The starting design is a nanobody that rests against a BlaI/MecI/CopY family transcriptional regulator from Dubosiella, mainly through CDR2 and CDR3.

Target: MKILTGREFEVMKVIWDANKSLSAGEIQNKLPDLSIYSVQQVLRKLLKDGFVYIEKSKIQVKALTRFFAPVIKESDYVHSFISPQSSFEIASWLIQETQDKEAIQRIEKLIREKKKEWESLDE

Starting design: QVQLQESGGGLVQAGGSLRLSCAASGNTSSIFTEGWYRQAPGKEREFVAGIIWGTITKYADSVKGRFTISRDNAKNTVYLQMNSLKPEDTAVYYCAVSSNLAAIVTGEWDYWGQGTQVTVSS

This is the structural model for those sequences.
């Protein structure tokens, strides 16, 4: 199990929040307190550990530009460290606080599917 | 250096079950990702299932709902529970491990087992 450092988490958060793979330059644009060199060093560590992979490469401005995507989701990372009790509390808080009716419908579907699974095992 | 030993293969009738085991020995402290692959005669090796940190799982579409990957941290052993077996599941099954989480996406693994034969008769 590998825990992200503060800088590693900042870079991963930018990547997780994106809907697409990102270059080091695009990541640095979201983290103006870091130099491009620092971002590249963090990315090298994240590649070595396997938190990111190079999804694609393109030639831009006479150089090969690599685009990074996450290997695991943010929810996967968080879930690997928290207890079942904490997971329940977070889910309960989400249900109680959300105004997103589609999210509630998705959760309801998951509950129904789980209940069907349990009923088949009881038989 | 890490050594992997698969076991649990054999002959089973269609609809039956088998549990494959892959025991890891040696310097395993940095191994965080484990997977199962299979290779049928005349075909390329294909991904079956993978697990990261003993919790995050991924399955090939052809085995979802039938196969379950799990890990016993105390034994340094990863399992593949195979239920509802079909003749097309017949293959040599290989385990693989890596210190890099991306192995499950890239297919680049540090160590491979020798394989165990699974034969499903109709």
């Amino acid at each position: 199990m590998k825990i992200l450092t503060g800088r590693e988490f900042e870079v991963m958060k930018v990547i997780w929040d994106a809907n697409k793979s990102l270059s080091a330059g695009e990541i640095q644009n979201k983290l103006p307190d870091l130099s491009i060199y620092s971002v590249q060093q963090v990315l090298r560590k994240l590649l070595k550990d396997g938190f990111v992979y190079i999804e694609k490469s393109k030639i831009q401005v006479k150089a090969l530009t690599r685009f990074f995507a996450p290997v695991i989701k943010e929810s996967d990372y968080v879930h690997s460290f928290i207890s079942p009790q904490s997971s329940f509390e977070i889910a309960s808080w989400l249900i109680q606080e959300t105004q997103d009716k589609e999210a509630i419908q998705r959760i309801e579907k998951l509950i129904r599917e789980k209940k069907k699974e349990w009923e088949s095992l009881d038989e | 250096q890490v050594q992997l030993q698969e076991s649990g293969g054999g002959l089973v009738q269609a609809g039956g079950s088998l549990r494959l085991s892959c025991a890891a020995s040696g310097n395993t402290s940095s191994i965080f990702t484990e997977g199962w692959y299979r290779q049928a005669p005349g075909k390329e090796r294909e991904f079956v299932a993978g697990i990261i940190w003993g919790t995050i799982t991924k399955y090939a579409d052809s085995v979802k709902g039938r196969f379950t990957i799990s890990r016993d941290n105390a034994k340094n052993t990863v399992y593949l529970q195979m239920n509802s077996l079909k003749p097309e599941d017949t293959a040599v099954y290989y385990c693989a491990v890596s210190s890099n989480l991306a192995a499950i996406v890239t297919g680049e693994w540090d160590y491979w087992g020798q394989g165990t034969q699974v034969t499903v008769s109709s």

Numbering is sequential along each chain, without an antibody scheme. In CDR3, Asn100 and Leu101 hydrogen-bond to the target's backbone at Leu47 through Asp49, while Val105 leans on target Tyr53. In CDR2, Trp53 covers a patch around target Met1, and Ile56 meets target Ile72 and Asp76. All structures and outcomes here are computed, with nothing measured in a laboratory. Each trial mutates the best design so far, the incumbent.

## Trial 1

Would valine 105 to tryptophan, against target Tyr53, be a step backward? Yes, predicted binding worsens sharply. No reliable pose emerges, so the cause is unclear.

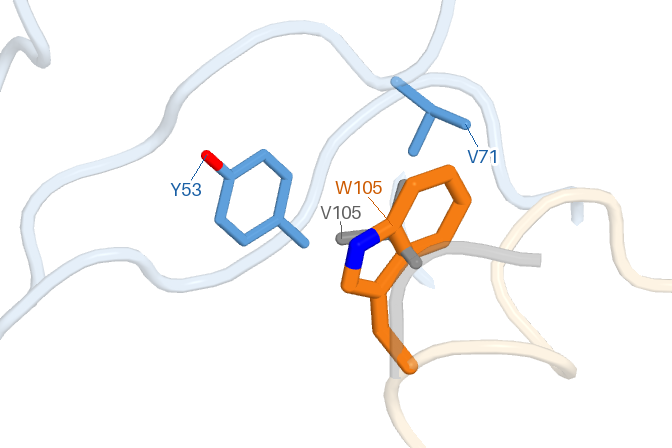
Valine 105 to tryptophan near target Tyr53 and Val71, with the old side chain gray, the new orange and target residues blue. Each close-up shows one of several predicted models, with close polar atoms joined by dashes; the text goes by what most predictions agree on, which may be fewer bonds.

## Trial 2

Does leucine 101 to methionine leave binding unchanged? The leucine touches target Gly50 and Phe51 and shares a backbone hydrogen bond with Asp49.

No, predicted binding goes up, making this the incumbent. Met101 loses the bond but adds target Met1 and Ile72, while binder Trp53 releases target Lys2, Phe51 and Ile72. A flexible, unbranched chain may fit this hydrophobic patch better.

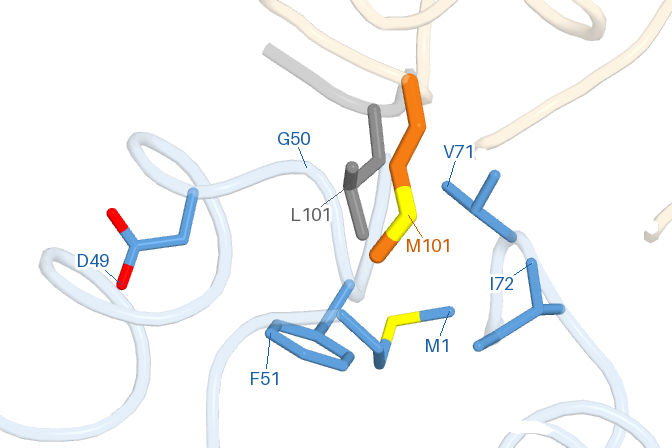
Leucine 101 to methionine near target Met1, Gly50, Phe51 and Ile72.

## Trial 3

Which better describes valine 105 to tryptophan on this background, a stronger binder or a weaker one? The valine now touches target Tyr53 and Val71.

A much weaker one, by prediction. The pose is again uncertain, so Met101 alone does not rescue the tryptophan.

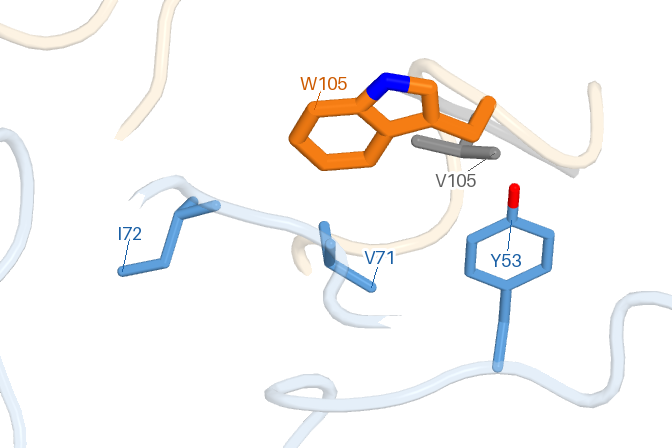
Valine 105 to tryptophan, overlaid on the earlier pose by target Tyr53 and Val71.

## Trial 4

Is a variant with lysine 58 to tyrosine, valine 105 to tryptophan and glutamate 108 to isoleucine worse at binding? Only the valine has steady contacts, with target Tyr53 and Val71.

Yes, it is predicted to be far worse, with no dependable placement. The tryptophan already fails without the other two, so we learn little about them.

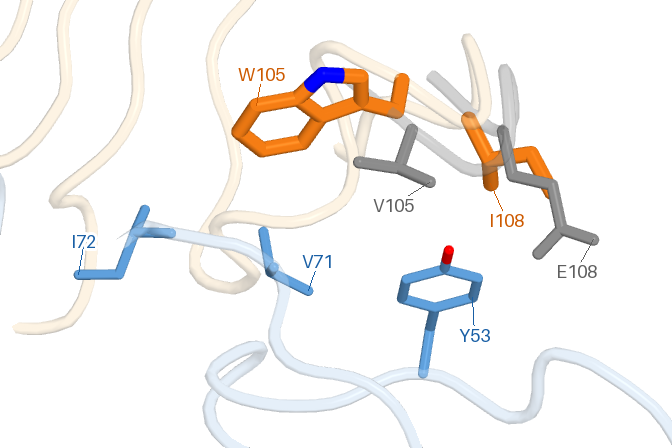
Valine 105 to tryptophan and glutamate 108 to isoleucine, with target Tyr53, Val71 and Ile72.

## Trial 5

Would alanine 102 to valine, isoleucine 104 to serine, valine 105 to threonine and threonine 106 to glutamate set us back? Ala102 grazes target Gly50 and Val71, Ile104 brushes Val71, Val105 touches Tyr53 and Val71, and Thr106 meets Tyr53.

Yes, predicted binding drops steeply and the pose becomes uncertain. Adding polarity against a hydrophobic surface may hurt, though no mutation is isolated.

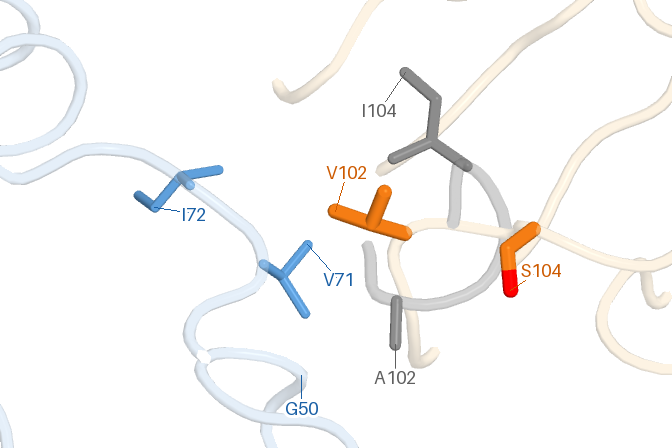
Alanine 102 to valine and isoleucine 104 to serine, overlaid on the earlier pose by target Gly50 and Val71.

## Trial 6

Do phenylalanine 32 to asparagine, isoleucine 104 to valine and valine 105 to tryptophan leave binding unchanged? Phe32 has no steady contact, Ile104 brushes target Val71, and Val105 touches Tyr53 and Val71.

No, predicted binding rises, and all three carry forward. Trp105 keeps both contacts and hydrogen-bonds to target Val71's backbone, although Met101 lets go of target Met1 and Ile72. Asn32 and Val104 add no contacts, yet one or both evidently accommodate the tryptophan, perhaps by letting CDR3 settle differently.

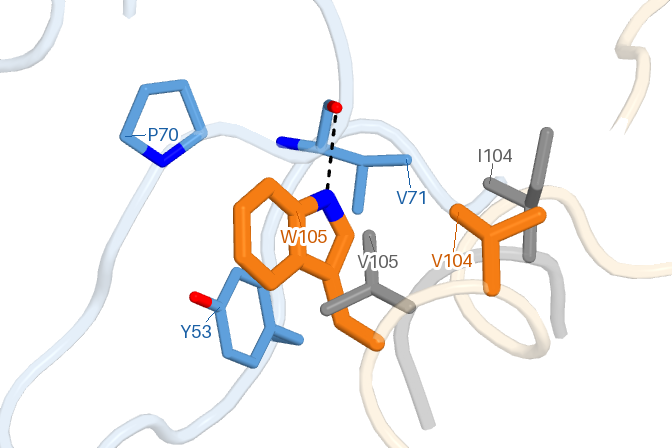
Valine 105 to tryptophan and isoleucine 104 to valine near target Tyr53 and Val71.

## Trial 7

Does alanine 102 to isoleucine make a stronger binder or a weaker one? The alanine lightly touches target Gly50, Val52, Tyr53 and Val71.

A far weaker one is predicted, with no convincing pose. Light contact need not mean spare room: a larger, branched side chain probably pushes the loop away.

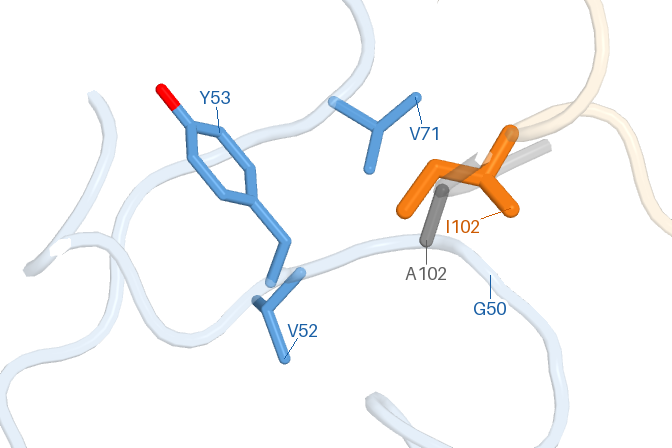
Alanine 102 to isoleucine among target Gly50, Val52, Tyr53 and Val71.

## Trial 8

Is glutamate 34 to aspartate, at a CDR1 position without steady target contact, worse for binding? No, it is predicted to be about equivalent, and the incumbent stays. The shorter acid keeps the charge and likewise makes no lasting contact.

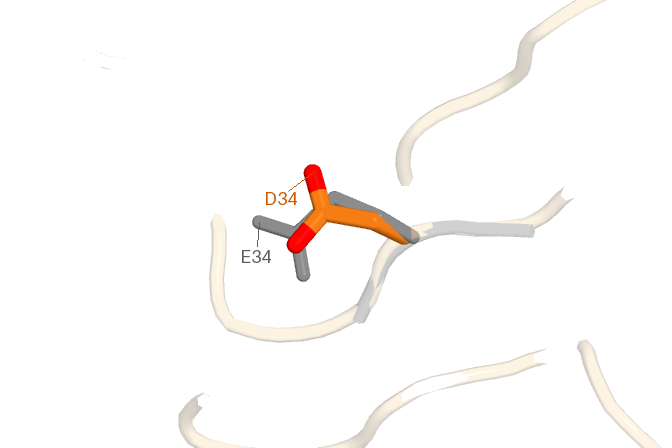
Glutamate 34 to aspartate, with no target residue close enough to draw.

## Trial 9

Would isoleucine 56 to alanine, asparagine 100 to arginine and methionine 101 to isoleucine be a step backward? Ile56 touches target Ile72 and Asp76, Asn100 bonds to Lys48's backbone, and Met101 covers Gly50 and Phe51.

Yes, a large one in the prediction, leaving no trustworthy pose. Three anchors change together, so any could be responsible.

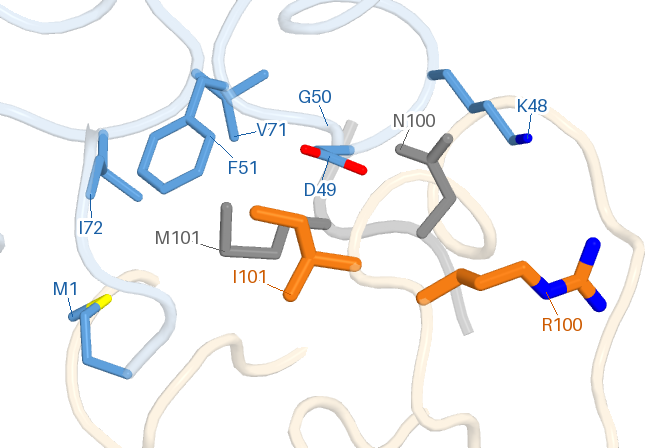
Methionine 101 to isoleucine and asparagine 100 to arginine near target Lys48, Gly50 and Phe51.

## Trial 10

Does binding hold steady with asparagine 100 to tyrosine, alanine 102 to valine and threonine 106 to serine? Asn100 bonds to target Lys48's backbone, Ala102 sits in its niche by Gly50, and Thr106 grazes Tyr53.

No, computed binding falls steeply, without a settled pose. Crowding at 102 or losing the asparagine's bond could explain it.

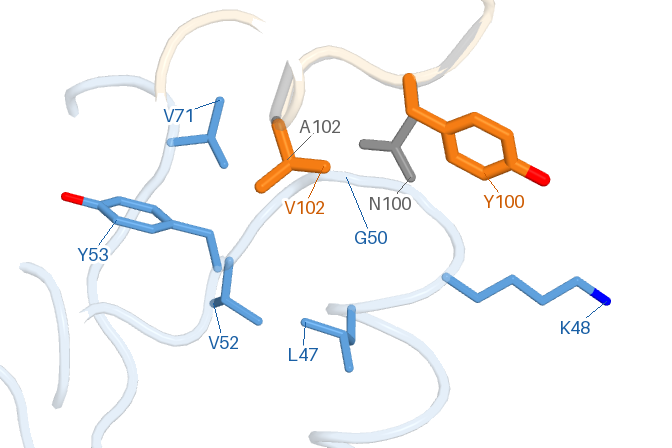
Alanine 102 to valine and asparagine 100 to tyrosine, overlaid on the earlier pose by target Lys48 and Gly50.

## Trial 11

Which describes threonine 28 to isoleucine, methionine 101 to leucine, valine 104 to leucine and threonine 106 to asparagine together: stronger or weaker? Thr28 has no steady contact, Met101 covers target Gly50 and Phe51, Val104 brushes Val71, and Thr106 grazes Tyr53.

Much weaker, as modelled, and the placement is uncertain. Enlarging 104 might undo whatever accommodates Trp105, but this is untested alone.

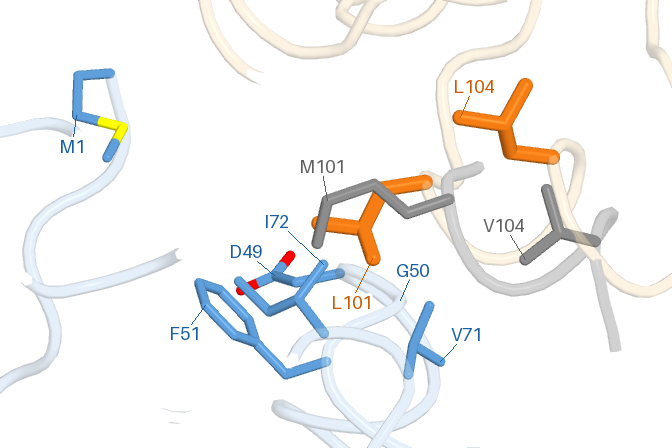
Methionine 101 to leucine and valine 104 to leucine near target Gly50, Phe51 and Val71.

## Trial 12

Is binding worse with glutamate 34 to aspartate, tryptophan 53 to phenylalanine, methionine 101 to leucine and tryptophan 105 to valine? Glu34 has no steady contact, Trp53 touches target Met1, Met101 covers Gly50 and Phe51, and Trp105 holds Tyr53 and Val71.

Yes, it is predicted to be worse. Phe53 keeps target Met1, and Leu101 and Asn100 regain backbone bonds to target Asp49 and Leu47, but Val105 loses Val71. Packing there may matter more than the recovered bonds.

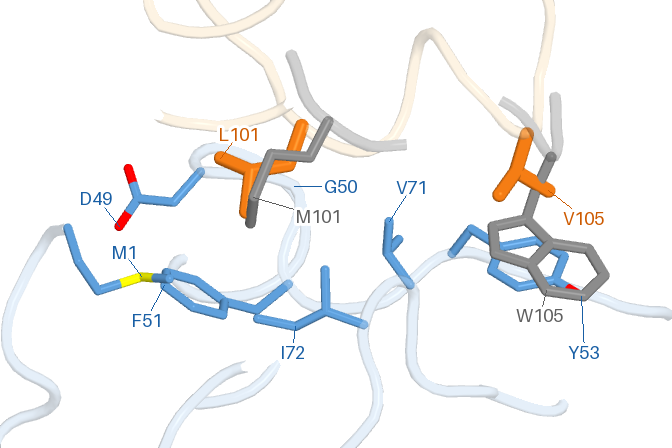
Methionine 101 to leucine and tryptophan 105 to valine near target Asp49, Tyr53 and Val71.

## Trial 13

Would isoleucine 56 to serine, alanine 102 to phenylalanine, tryptophan 105 to alanine and threonine 106 to tyrosine lose ground? Ile56 touches target Ile72 and Asp76, Ala102 grazes the Gly50 niche, Trp105 holds Tyr53 and Val71, and Thr106 brushes Tyr53.

Yes, predicted binding worsens greatly, with no clear pose. The combination plausibly strips two hydrophobic contacts while overfilling the niche.

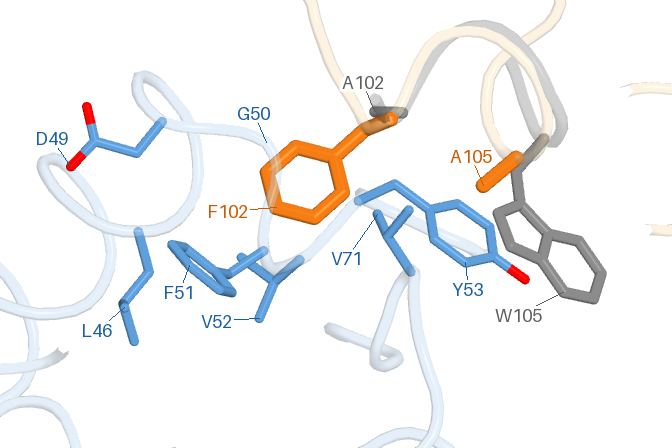
Alanine 102 to phenylalanine and tryptophan 105 to alanine, overlaid on the earlier pose by target Gly50, Tyr53 and Val71.

## Trial 14

Do serine 30 to asparagine, tryptophan 53 to phenylalanine, lysine 58 to tyrosine and tryptophan 105 to phenylalanine leave binding unchanged? Ser30 and Lys58 lack steady contacts, Trp53 touches target Met1, and Trp105 meets Tyr53 and Val71, bonding to the latter's backbone.

No, predicted binding improves, and all four enter the incumbent. Phe105 keeps the packing but cannot donate a side-chain hydrogen bond; Tyr58 now bonds to target Val71's backbone. Phe53 retains target Met1, Met101 regains it, and Asn30 adds no contact. Dividing packing and bonding between two residues may help, but the credit belongs to the set.

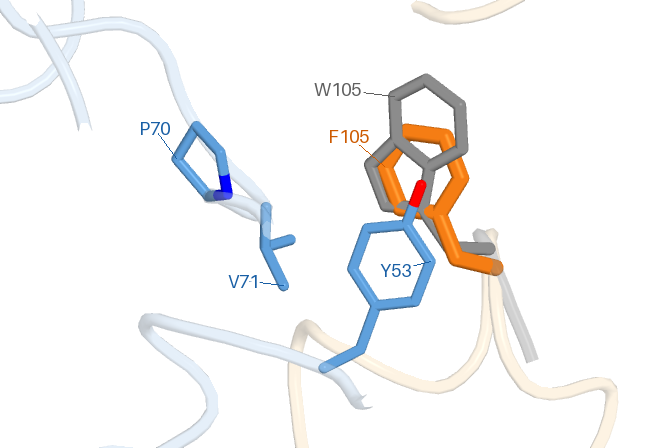
Tryptophan 105 to phenylalanine near target Tyr53, Pro70 and Val71.

## Trial 15

Do isoleucine 56 to lysine, tyrosine 58 to leucine and phenylalanine 105 to asparagine give a stronger binder or a weaker one? Ile56 touches target Ile72 and Asp76, Tyr58 bonds to Val71's backbone, and Phe105 rests on Tyr53 and Val71.

A far weaker one is expected, and no pose is reliable. Losing the hydroxyl and making two hydrophobic positions polar are plausible causes.

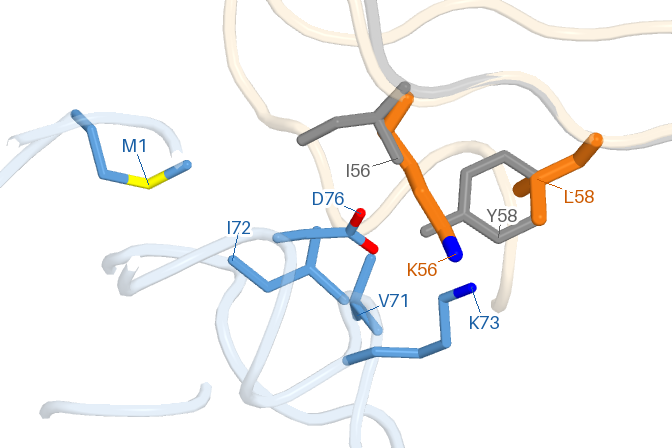
Isoleucine 56 to lysine and tyrosine 58 to leucine, overlaid on the earlier pose by target Val71, Ile72 and Asp76.

## Trial 16

Is a variant with isoleucine 56 to phenylalanine, tyrosine 58 to asparagine, valine 104 to isoleucine and phenylalanine 105 to isoleucine worse? Ile56 meets target Ile72 and Asp76, Tyr58 bonds to Val71, Val104 brushes it, and Phe105 touches it and Tyr53.

Yes, far worse by prediction. Ile105 keeps both partners, but Phe56 trades target Ile72 for Met1 and Ser80, and Asn58 and Ile104 make no steady contact. The hold on the target's Val71–Ile72 loop probably loosens.

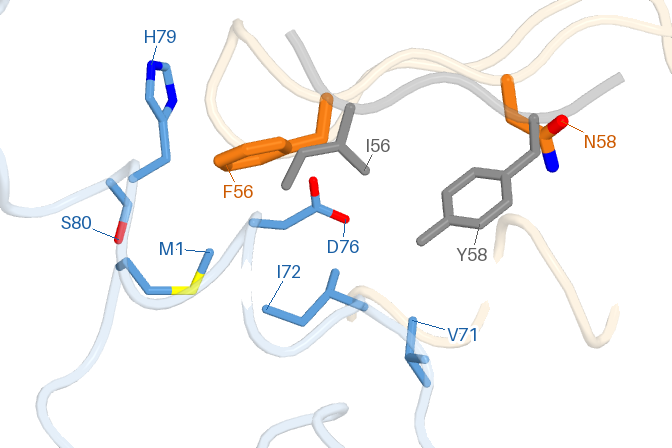
Isoleucine 56 to phenylalanine and tyrosine 58 to asparagine near target Met1, Val71, Ile72 and Asp76.

## What the target wants

The best design comes from trial 14, with a confidently modelled interface and far better predicted binding than the start.

Final design: QVQLQESGGGLVQAGGSLRLSCAASGNTSNINTEGWYRQAPGKEREFVAGIIFGTITYYADSVKGRFTISRDNAKNTVYLQMNSLKPEDTAVYYCAVSSNMAAVFTGEWDYWGQGTQVTVSS

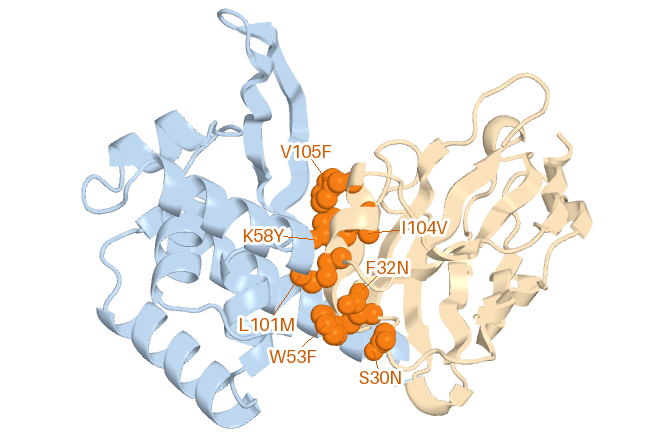
The final complex, target pale blue and binder pale orange, with side chains that differ from the start as orange spheres.

The predictions favor hydrophobic packing flanked by hydrogen bonds to the target's backbone. Flexible Met101 covers target Met1, Gly50 and Phe51, aromatic Phe53 also meets Met1, and aliphatic Ile56 rests on Ile72 and Asp76. An aromatic at 105 suits target Tyr53 and Val71, though it succeeds only alongside binder Asn32 and Val104. Asn100 and Tyr58 supply the bonds, to target Lys48 and Val71 respectively.

The clearest thing to avoid is enlarging binder Ala102. The predictions also disfavor polar residues at 56 or 105 and replacing Asn100 or Tyr58, although that evidence comes only from combined mutations.